# Substitutions in a nanobody against a Bacillota ferredoxin-domain protein

Our target is a (2Fe-2S) ferredoxin domain-containing protein from Bacillota: MLQIKVCIGSSCHLKGSYDVIQALQAAIAQSGLQEAVELQAAFCLGHCMHGVVVQVGEQKLLGVQPEQVEKLFTEHILPEVSYPGSSTH

Our first parent is this nanobody, numbered sequentially along its chain: QVQLVETGGGLVQPGGSLRLSCTASGFTFDNSYENWVRQAPGKGLEWLSGILVEFGYPYYADSVKGRFTISRDNAKNTLYLQMNSLQPDDTAVYFCAKPPPSEEVPLGTVRGLDYWGQGTQVTVSS

A model of the two together, with the target as the first chain:
Amino acid sequence: MLQIKVCIGSSCHLKGSYDVIQALQAAIAQSGLQEAVELQAAFCLGHCMHGVVVQVGEQKLLGVQPEQVEKLFTEHILPEVSYPGSSTH
Amino acid sequence: QVQLVETGGGLVQPGGSLRLSCTASGFTFDNSYENWVRQAPGKGLEWLSGILVEFGYPYYADSVKGRFTISRDNAKNTLYLQMNSLQPDDTAVYFCAKPPPSEEVPLGTVRGLDYWGQGTQVTVSS
């Protein structure tokens, strides 16, 4: 089970964290990975001064924008879950 | 001791609306993550929606996005689910549920939701 954490603490309270979470939920659902990936909201991941922080496993990604989530998913999440690649997109 | 009580279920025609309520007692919901989950006859649990109470951020499963609205009245310590455009496959027992307090809360899953109400039946039929 790969854990993905999105910071929602007060310095990461911006609308961006909400939009990033919604984009990640959509990507997980489209890929059918609900049982391989666990999405969590975290109150502090460090580095909150650098925009939205997303942690994939142990790797922290800084300054994540909602429009970058699809690329982030393909480059950082899919390789970690060994997905067979037979879904609809 | 934590108690969650759902109300507002019932019989409704297709296309109709219902508003469910969940009243909590026994603790404060500050910094809480409150959820709605349903279980259709003969099926497993399906997470529908959650709200981060302190920030007011709602999250929805794709299957209900646009039709269901989660909200909360903090003064009454009551969680709501407004359900519109109901169809027969929305027939289920609806639960409110929450995880224990934590610095990290699961999103979009029934995993880690330790506190549950008894459920309220929603039946959508002509």
């Amino acid at each position: 089970m790969l854990q993905i954490k999105v910071c929602i603490g007060s310095s990461c309270h911006l609308k961006g964290s909400y939009d990033v979470i919604q984009a990640l939920q959509a990507a997980i659902a489209q890929s059918g990975l609900q049982e391989a990936v666990e999405l969590q909201a975290a109150f502090c991941l460090g580095h909150c001064m650098h925009g939205v922080v997303v942690q994939v496993g142990e790797q922290k990604l800084l300054g994540v924008q909602p429009e970058q989530v699809e690329k982030l998913f393909t480059e950082h999440i899919l390789p970690e879950v060994s997905y067979p690649g037979s879904s609809t997109h | 001791q934590v108690q969650l009580v759902e109300t507002g279920g019932g019989l409704v025609q297709p296309g109709g609306s219902l508003r469910l309520s969940c009243t909590a007692s026994g603790f404060t919901f500050d910094n809480s993550y409150e959820n709605w989950v349903r279980q259709a006859p003969g099926k497993g649990l399906e997470w529908l929606s959650g709200i981060l109470v302190e920030f007011g951020y709602p999250y929805y499963a794709d299957s209900v996005k646009g039709r269901f609205t989660i909200s909360r009245d903090n003064a009454k310590n009551t969680l709501y689910l407004q359900m519109n455009s109901l169809q027969p496959d929305d027939t289920a027992v609806y639960f409110c549920a929450k995880p224990p307090p934590s610095e990290e809360v699961p999103l979009g899953t029934v995993r880690g939701l330790d506190y549950w109400g008894q459920g309220t039946q929603v039946t959508v039929s002509s």

All the structures and binding effects we discuss are computed predictions, plausible but unmeasured.

## Phe55Arg + Ser102Ile

In this model, Phe55Arg + Ser102Ile appears to leave the nanobody worse at binding. In the parent, Phe55 of CDR2 rests against target Ile8 and Phe43, while Ser102 of CDR3 grazes Phe43. The variant cannot be placed reliably. A charged arginine may suit that greasy patch poorly, but we cannot separate the two substitutions.

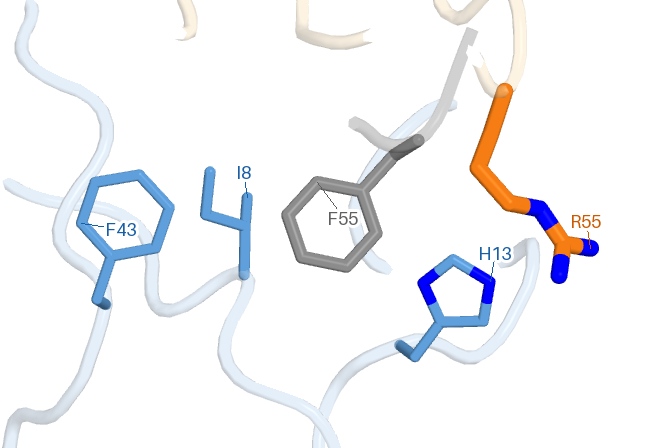
Phe55Arg overlaid on the parent's pose near target Ile8, His13 and Phe43, with the old side chain gray, the new orange and the target blue. Only one of the repeated predictions is pictured each time, with dashes for its possible hydrogen bonds; a bond that most other predictions lack is treated as absent in the text.

## Tyr59Lys + Arg111Lys

Owing to Tyr59Lys + Arg111Lys, the complex is predicted to weaken. The parent's Tyr59 lies on the target's helical residues Tyr18, Ile21 and Gln25, and Arg111 reaches target Met1. Again no dependable arrangement emerges. Perhaps lysine is a poor replacement for a ring against that helix. We keep the parent.

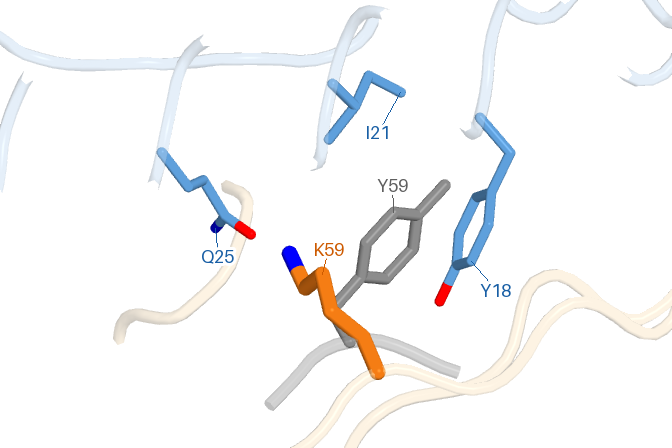
Tyr59Lys beside target Tyr18, Ile21 and Gln25.

## Glu103Arg + Gly108Phe

Glu103Arg + Gly108Phe on this target: a probable large improvement. Binder position 103 hydrogen-bonds to target Phe43 backbone to backbone, with either side chain. But where Gly108 only skims target Gln25, phenylalanine settles against Ile21, Gln25 and Leu39, plausibly burying nonpolar surface between helix and strand. Meanwhile, binder Tyr57 gains target Lys15, and Pro58 stops leaning on target Tyr18. We carry both substitutions forward.

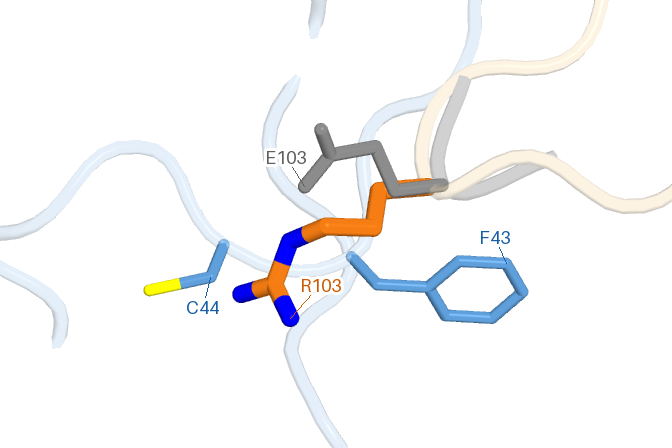
Glu103Arg with target Phe43 and Cys44.

## Tyr57Ser + Pro58Ala

Here Tyr57Ser + Pro58Ala raises predicted binding. Tyr57 covers target Leu14, Lys15 and Tyr18, whereas serine meets only Tyr18. Ala58 preserves proline's backbone hydrogen bond to that same tyrosine, and binder Arg111 gains a hydrogen bond to the backbone of target Gln34. The local contacts do not explain the improvement, but this becomes our parent.

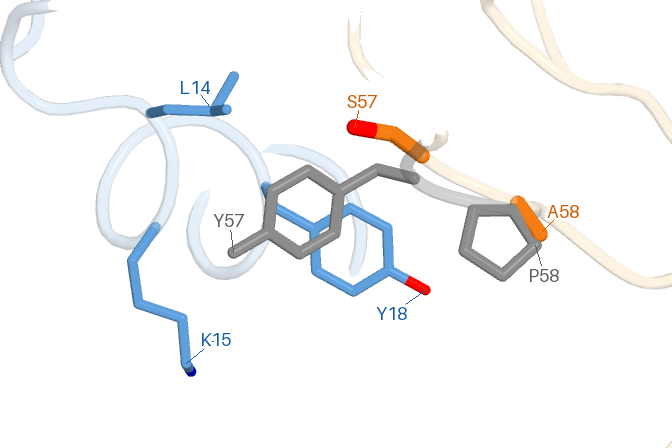
Tyr57Ser + Pro58Ala near target Leu14, Lys15 and Tyr18.

## Leu52Trp + Arg111Met

The Leu52Trp + Arg111Met design is one to drop, predicted to bind far worse. Tryptophan presses on target Ile8, Ala41 and Phe43, which leucine only brushes, but binder Phe55 loses target Ile8, Gly9 and Ser10. Met111 also gives up arginine's contacts with target Met1 and Gln34. Disturbing Phe55, losing arginine, or both could be responsible.

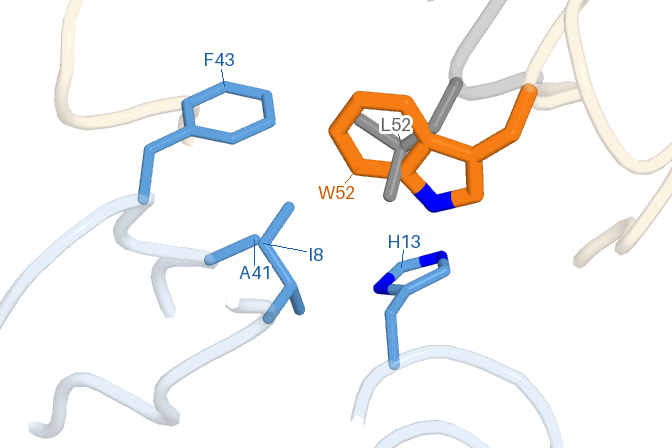
Leu52Trp among target Ile8, His13, Ala41 and Phe43.

## Leu107Phe + Phe108Gln

In this model, Leu107Phe + Phe108Gln appears to leave binding far worse. The parent's Leu107 nestles against target Ile21, Gln40 and Ala41 and pairs its backbone with Leu39, right beside the patch Phe108 covers. The variant finds no convincing placement. We may be crowding one hydrophobic site while making its neighbor too polar.

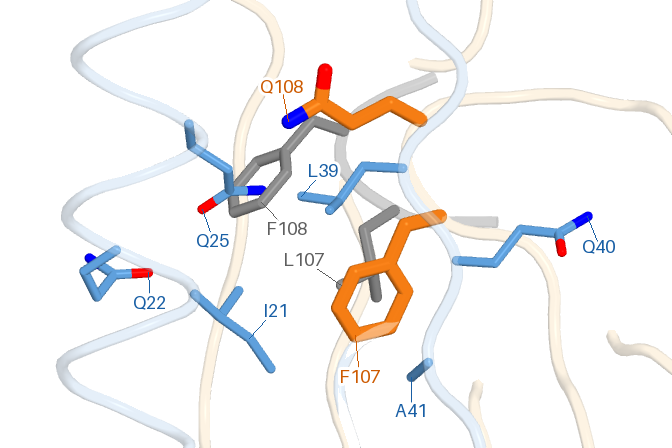
Leu107Phe + Phe108Gln with target Ile21, Gln25 and Leu39 through Ala41.

## Ser57Ile + Pro106Asn

Owing to Ser57Ile + Pro106Asn, the modelled complex strengthens. Isoleucine keeps target Tyr18 and adds a nonpolar contact with Leu14. Where Pro106 hardly meets the target strand, asparagine lies against Glu38 and hydrogen-bonds to Gln40. Binder Arg111 also gains a salt bridge to target Glu38.

These gains apparently outweigh losing Ala58's hydrogen bond and Phe55's contacts with target Gly9 and Ser10. Both substitutions join the parent.

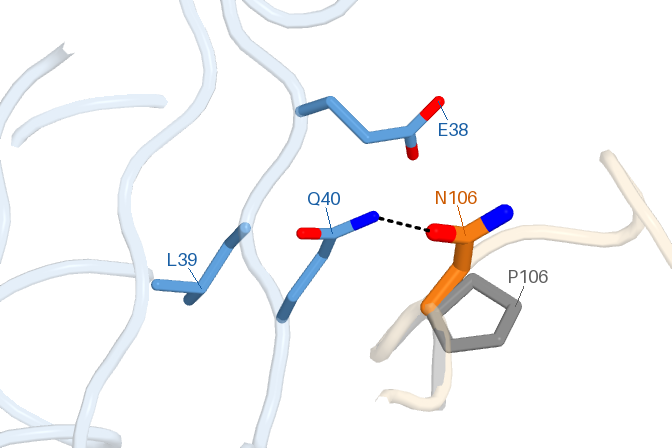
Pro106Asn alongside target Glu38, Leu39 and Gln40.

## Leu52Tyr + Phe55Asn

Leu52Tyr + Phe55Asn on this target: a probable impairment. Tyr52 makes fuller contact than leucine, meeting target Ile8, Ala41 and Phe43. Yet Asn55 scarcely reaches target Ile8, Leu14 and Phe43, which phenylalanine covers, and binder Ile57 loses target Tyr18. A ring at 52 seems not to make up for one at 55, even with a new hydrogen bond from binder Lys65 to target Gln22.

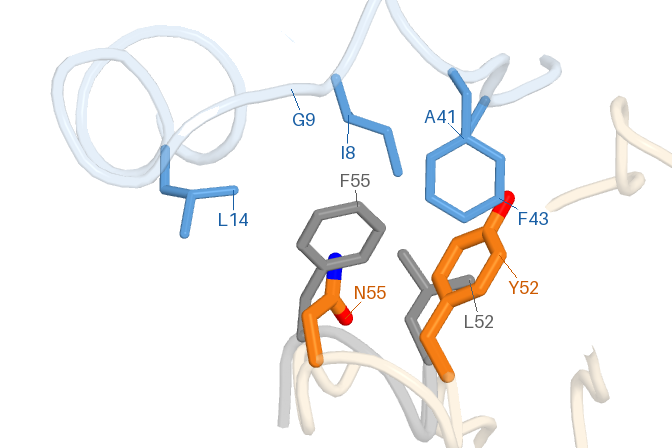
Leu52Tyr + Phe55Asn near target Ile8, Leu14, Ala41 and Phe43.

## Ile57Tyr + Phe108Gly

Here Ile57Tyr + Phe108Gly sharply lowers predicted binding. Both restore starting residues. Tyr57 retains target Leu14 and Tyr18 and adds hydrogen bonds to the backbone of Leu14 and Lys15, while binder Ala58 recovers its own to Tyr18. Gly108, however, abandons target Ile21, Gln25 and Leu39, a loss the new bonds seemingly cannot repay.

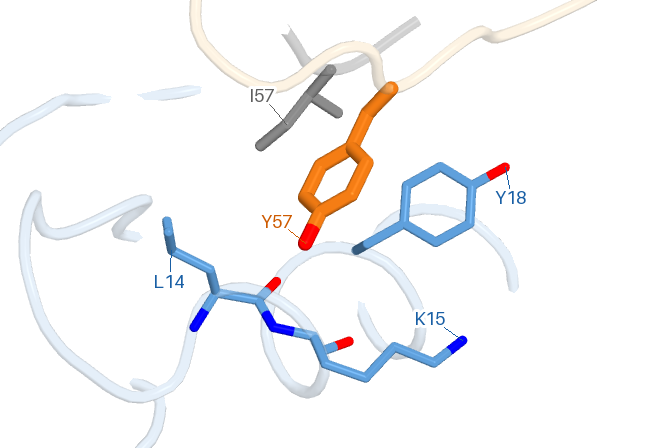
Ile57Tyr beside target Leu14, Lys15 and Tyr18.

## Leu52Lys + Leu107Ser

We drop the Leu52Lys + Leu107Ser design, which is expected to bind far worse. Lysine would bring a charge near target Ile8 and Phe43, and serine is too short to fill leucine's place against target Ile21 and Ala41. With no trustworthy structure for the complex, we can only infer this from the parent.

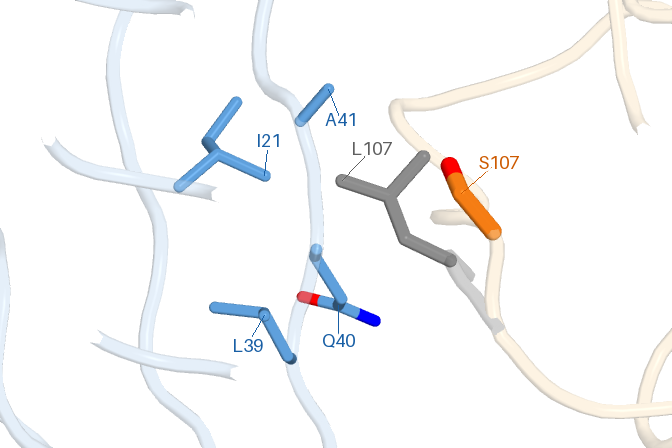
Leu107Ser overlaid on the parent's pose, with target Ile21, Leu39, Gln40 and Ala41.

## Phe55Leu + Arg103Trp

In this model, Phe55Leu + Arg103Trp appears to make a poorer binder. Leu55 holds target Ile8 but loses Leu14 and Phe43, while Trp103 keeps the backbone bond to target Phe43. Being hydrophobic may not suffice at 55 without the ring's reach, although tryptophan could carry its own cost.

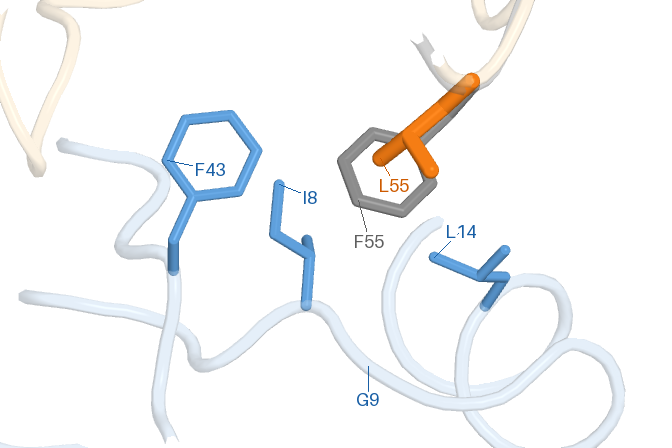
Phe55Leu with target Ile8, Gly9, Leu14 and Phe43.

## Glu104Asp + Leu107Ile

Owing to Glu104Asp + Leu107Ile, the complex is predicted to weaken greatly. Notice how little changes. Asp104 still touches target Ala42 and forms the salt bridge with Lys5. Ile107 keeps target Ile21, Ala41 and the Leu39 backbone bond, losing only Gln40. These contacts hardly explain so large a drop; exact side-chain length or branching may matter.

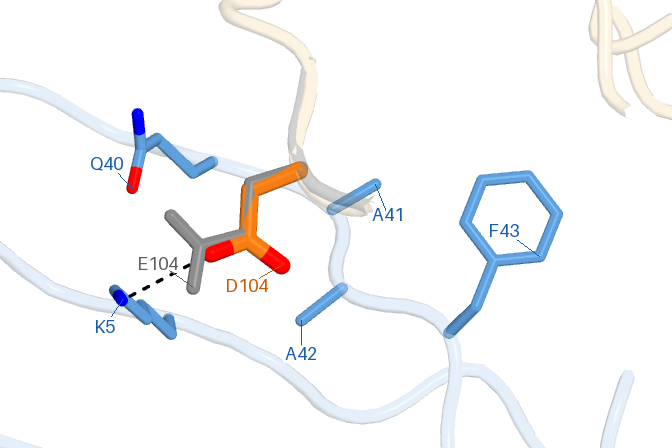
Glu104Asp near target Lys5 and Gln40 through Phe43.

## Phe108Gly + Asp114Ala

Phe108Gly + Asp114Ala on this target: a probable severe impairment. Glycine trades the ring's hold on target Ile21, Gln25 and Leu39 for a glancing touch on Gln25. Binder position 114 has no lasting contact before or after, so the missing ring is the likelier cause, though an indirect effect on CDR3 remains possible.

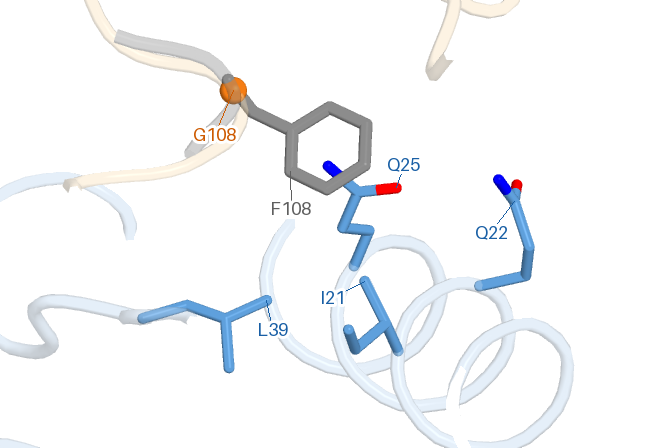
Phe108Gly facing target Ile21, Gln22, Gln25 and Leu39.

## Asn31Val + Phe108Thr

Here Asn31Val + Phe108Thr lowers computed binding by a wide margin. In CDR1, valine sits against target Phe43 as asparagine does. Thr108 reaches target Gln25 but misses Ile21 and Leu39, again suggesting that this site needs a large nonpolar group. The parent stays.

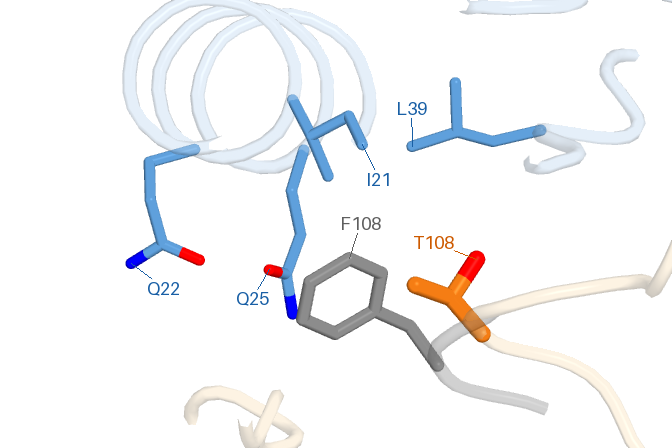
Phe108Thr facing target Ile21, Gln22, Gln25 and Leu39.

## Leu52Thr + Tyr59Phe

The Leu52Thr + Tyr59Phe design is another to drop, with weaker predicted binding. Phe59 preserves tyrosine's contacts with target Tyr18 and Ile21. Thr52 meets target Phe43, but binder Phe55 comes away from both Ile8 and Phe43. As with tryptophan, changing position 52 may unsettle the nearby ring.

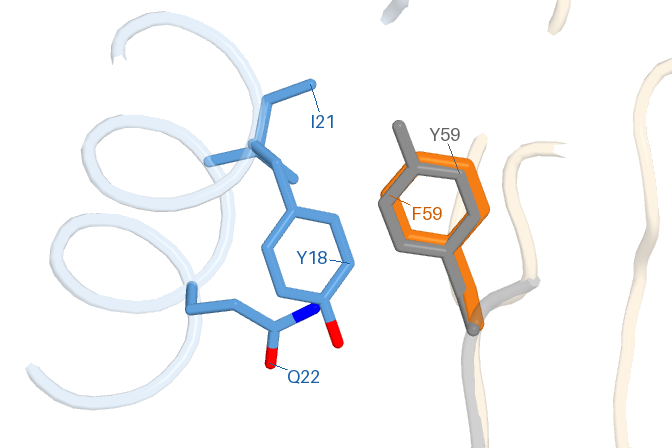
Tyr59Phe beside target Tyr18, Ile21 and Gln22.

## Asn31Glu + Tyr59Leu

In this model, Asn31Glu + Tyr59Leu appears to leave binding about the same. Glu31 largely withdraws from target Phe43, and Leu59 keeps target Tyr18 but loses Ile21, while binder Leu107 gains side contact with target Leu39. Both substituted positions seem to have some latitude, but we retain the parent.

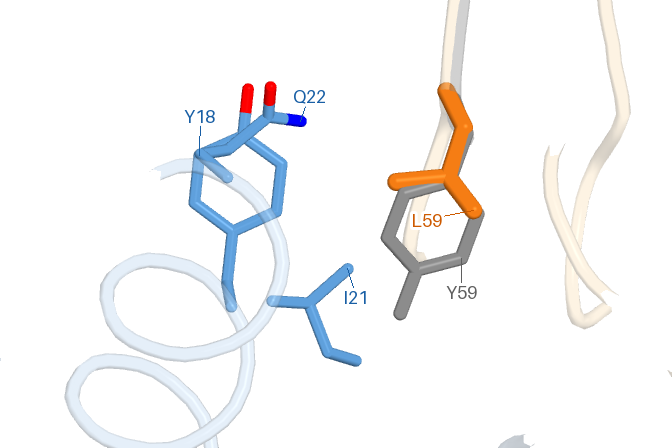
Tyr59Leu beside target Tyr18, Ile21 and Gln22.

## Tyr57Ile + Pro58Ala + Glu103Arg + Pro106Asn + Gly108Phe

These substitutions together give our best design, with a confidently modelled interface and far better predicted binding than the start.

Its sequence is: QVQLVETGGGLVQPGGSLRLSCTASGFTFDNSYENWVRQAPGKGLEWLSGILVEFGIAYYADSVKGRFTISRDNAKNTLYLQMNSLQPDDTAVYFCAKPPPSREVNLFTVRGLDYWGQGTQVTVSS

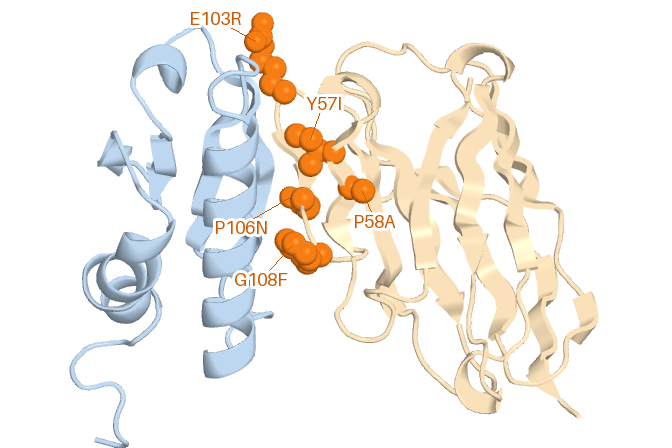
The whole final complex, target pale blue and binder pale orange, with side chains that differ from the start as orange spheres.

So what does this target want? The predictions favor a CDR3 that runs along its strand, with binder positions 103, 105 and 107 bonding to the backbones of target Phe43, Ala41 and Leu39. They favor leucine at 107 and a large nonpolar ring at 108, both spanning from that strand to target Ile21. Polar partners surround them: binder Glu104 for target Lys5, Asn106 for target Gln40, and Arg111 for target Glu35 and Glu38.

In CDR2, they favor phenylalanine at 55 over target Ile8, Leu14 and Phe43, leucine retained at 52, and hydrophobic side chains at 57 and 59 against target Tyr18.

Because substitutions come in pairs, each individual preference is an inference. Still, the predictions argue against shrinking 108, reshaping 107, removing the ring at 55, or adding contact at 52 at that ring's expense.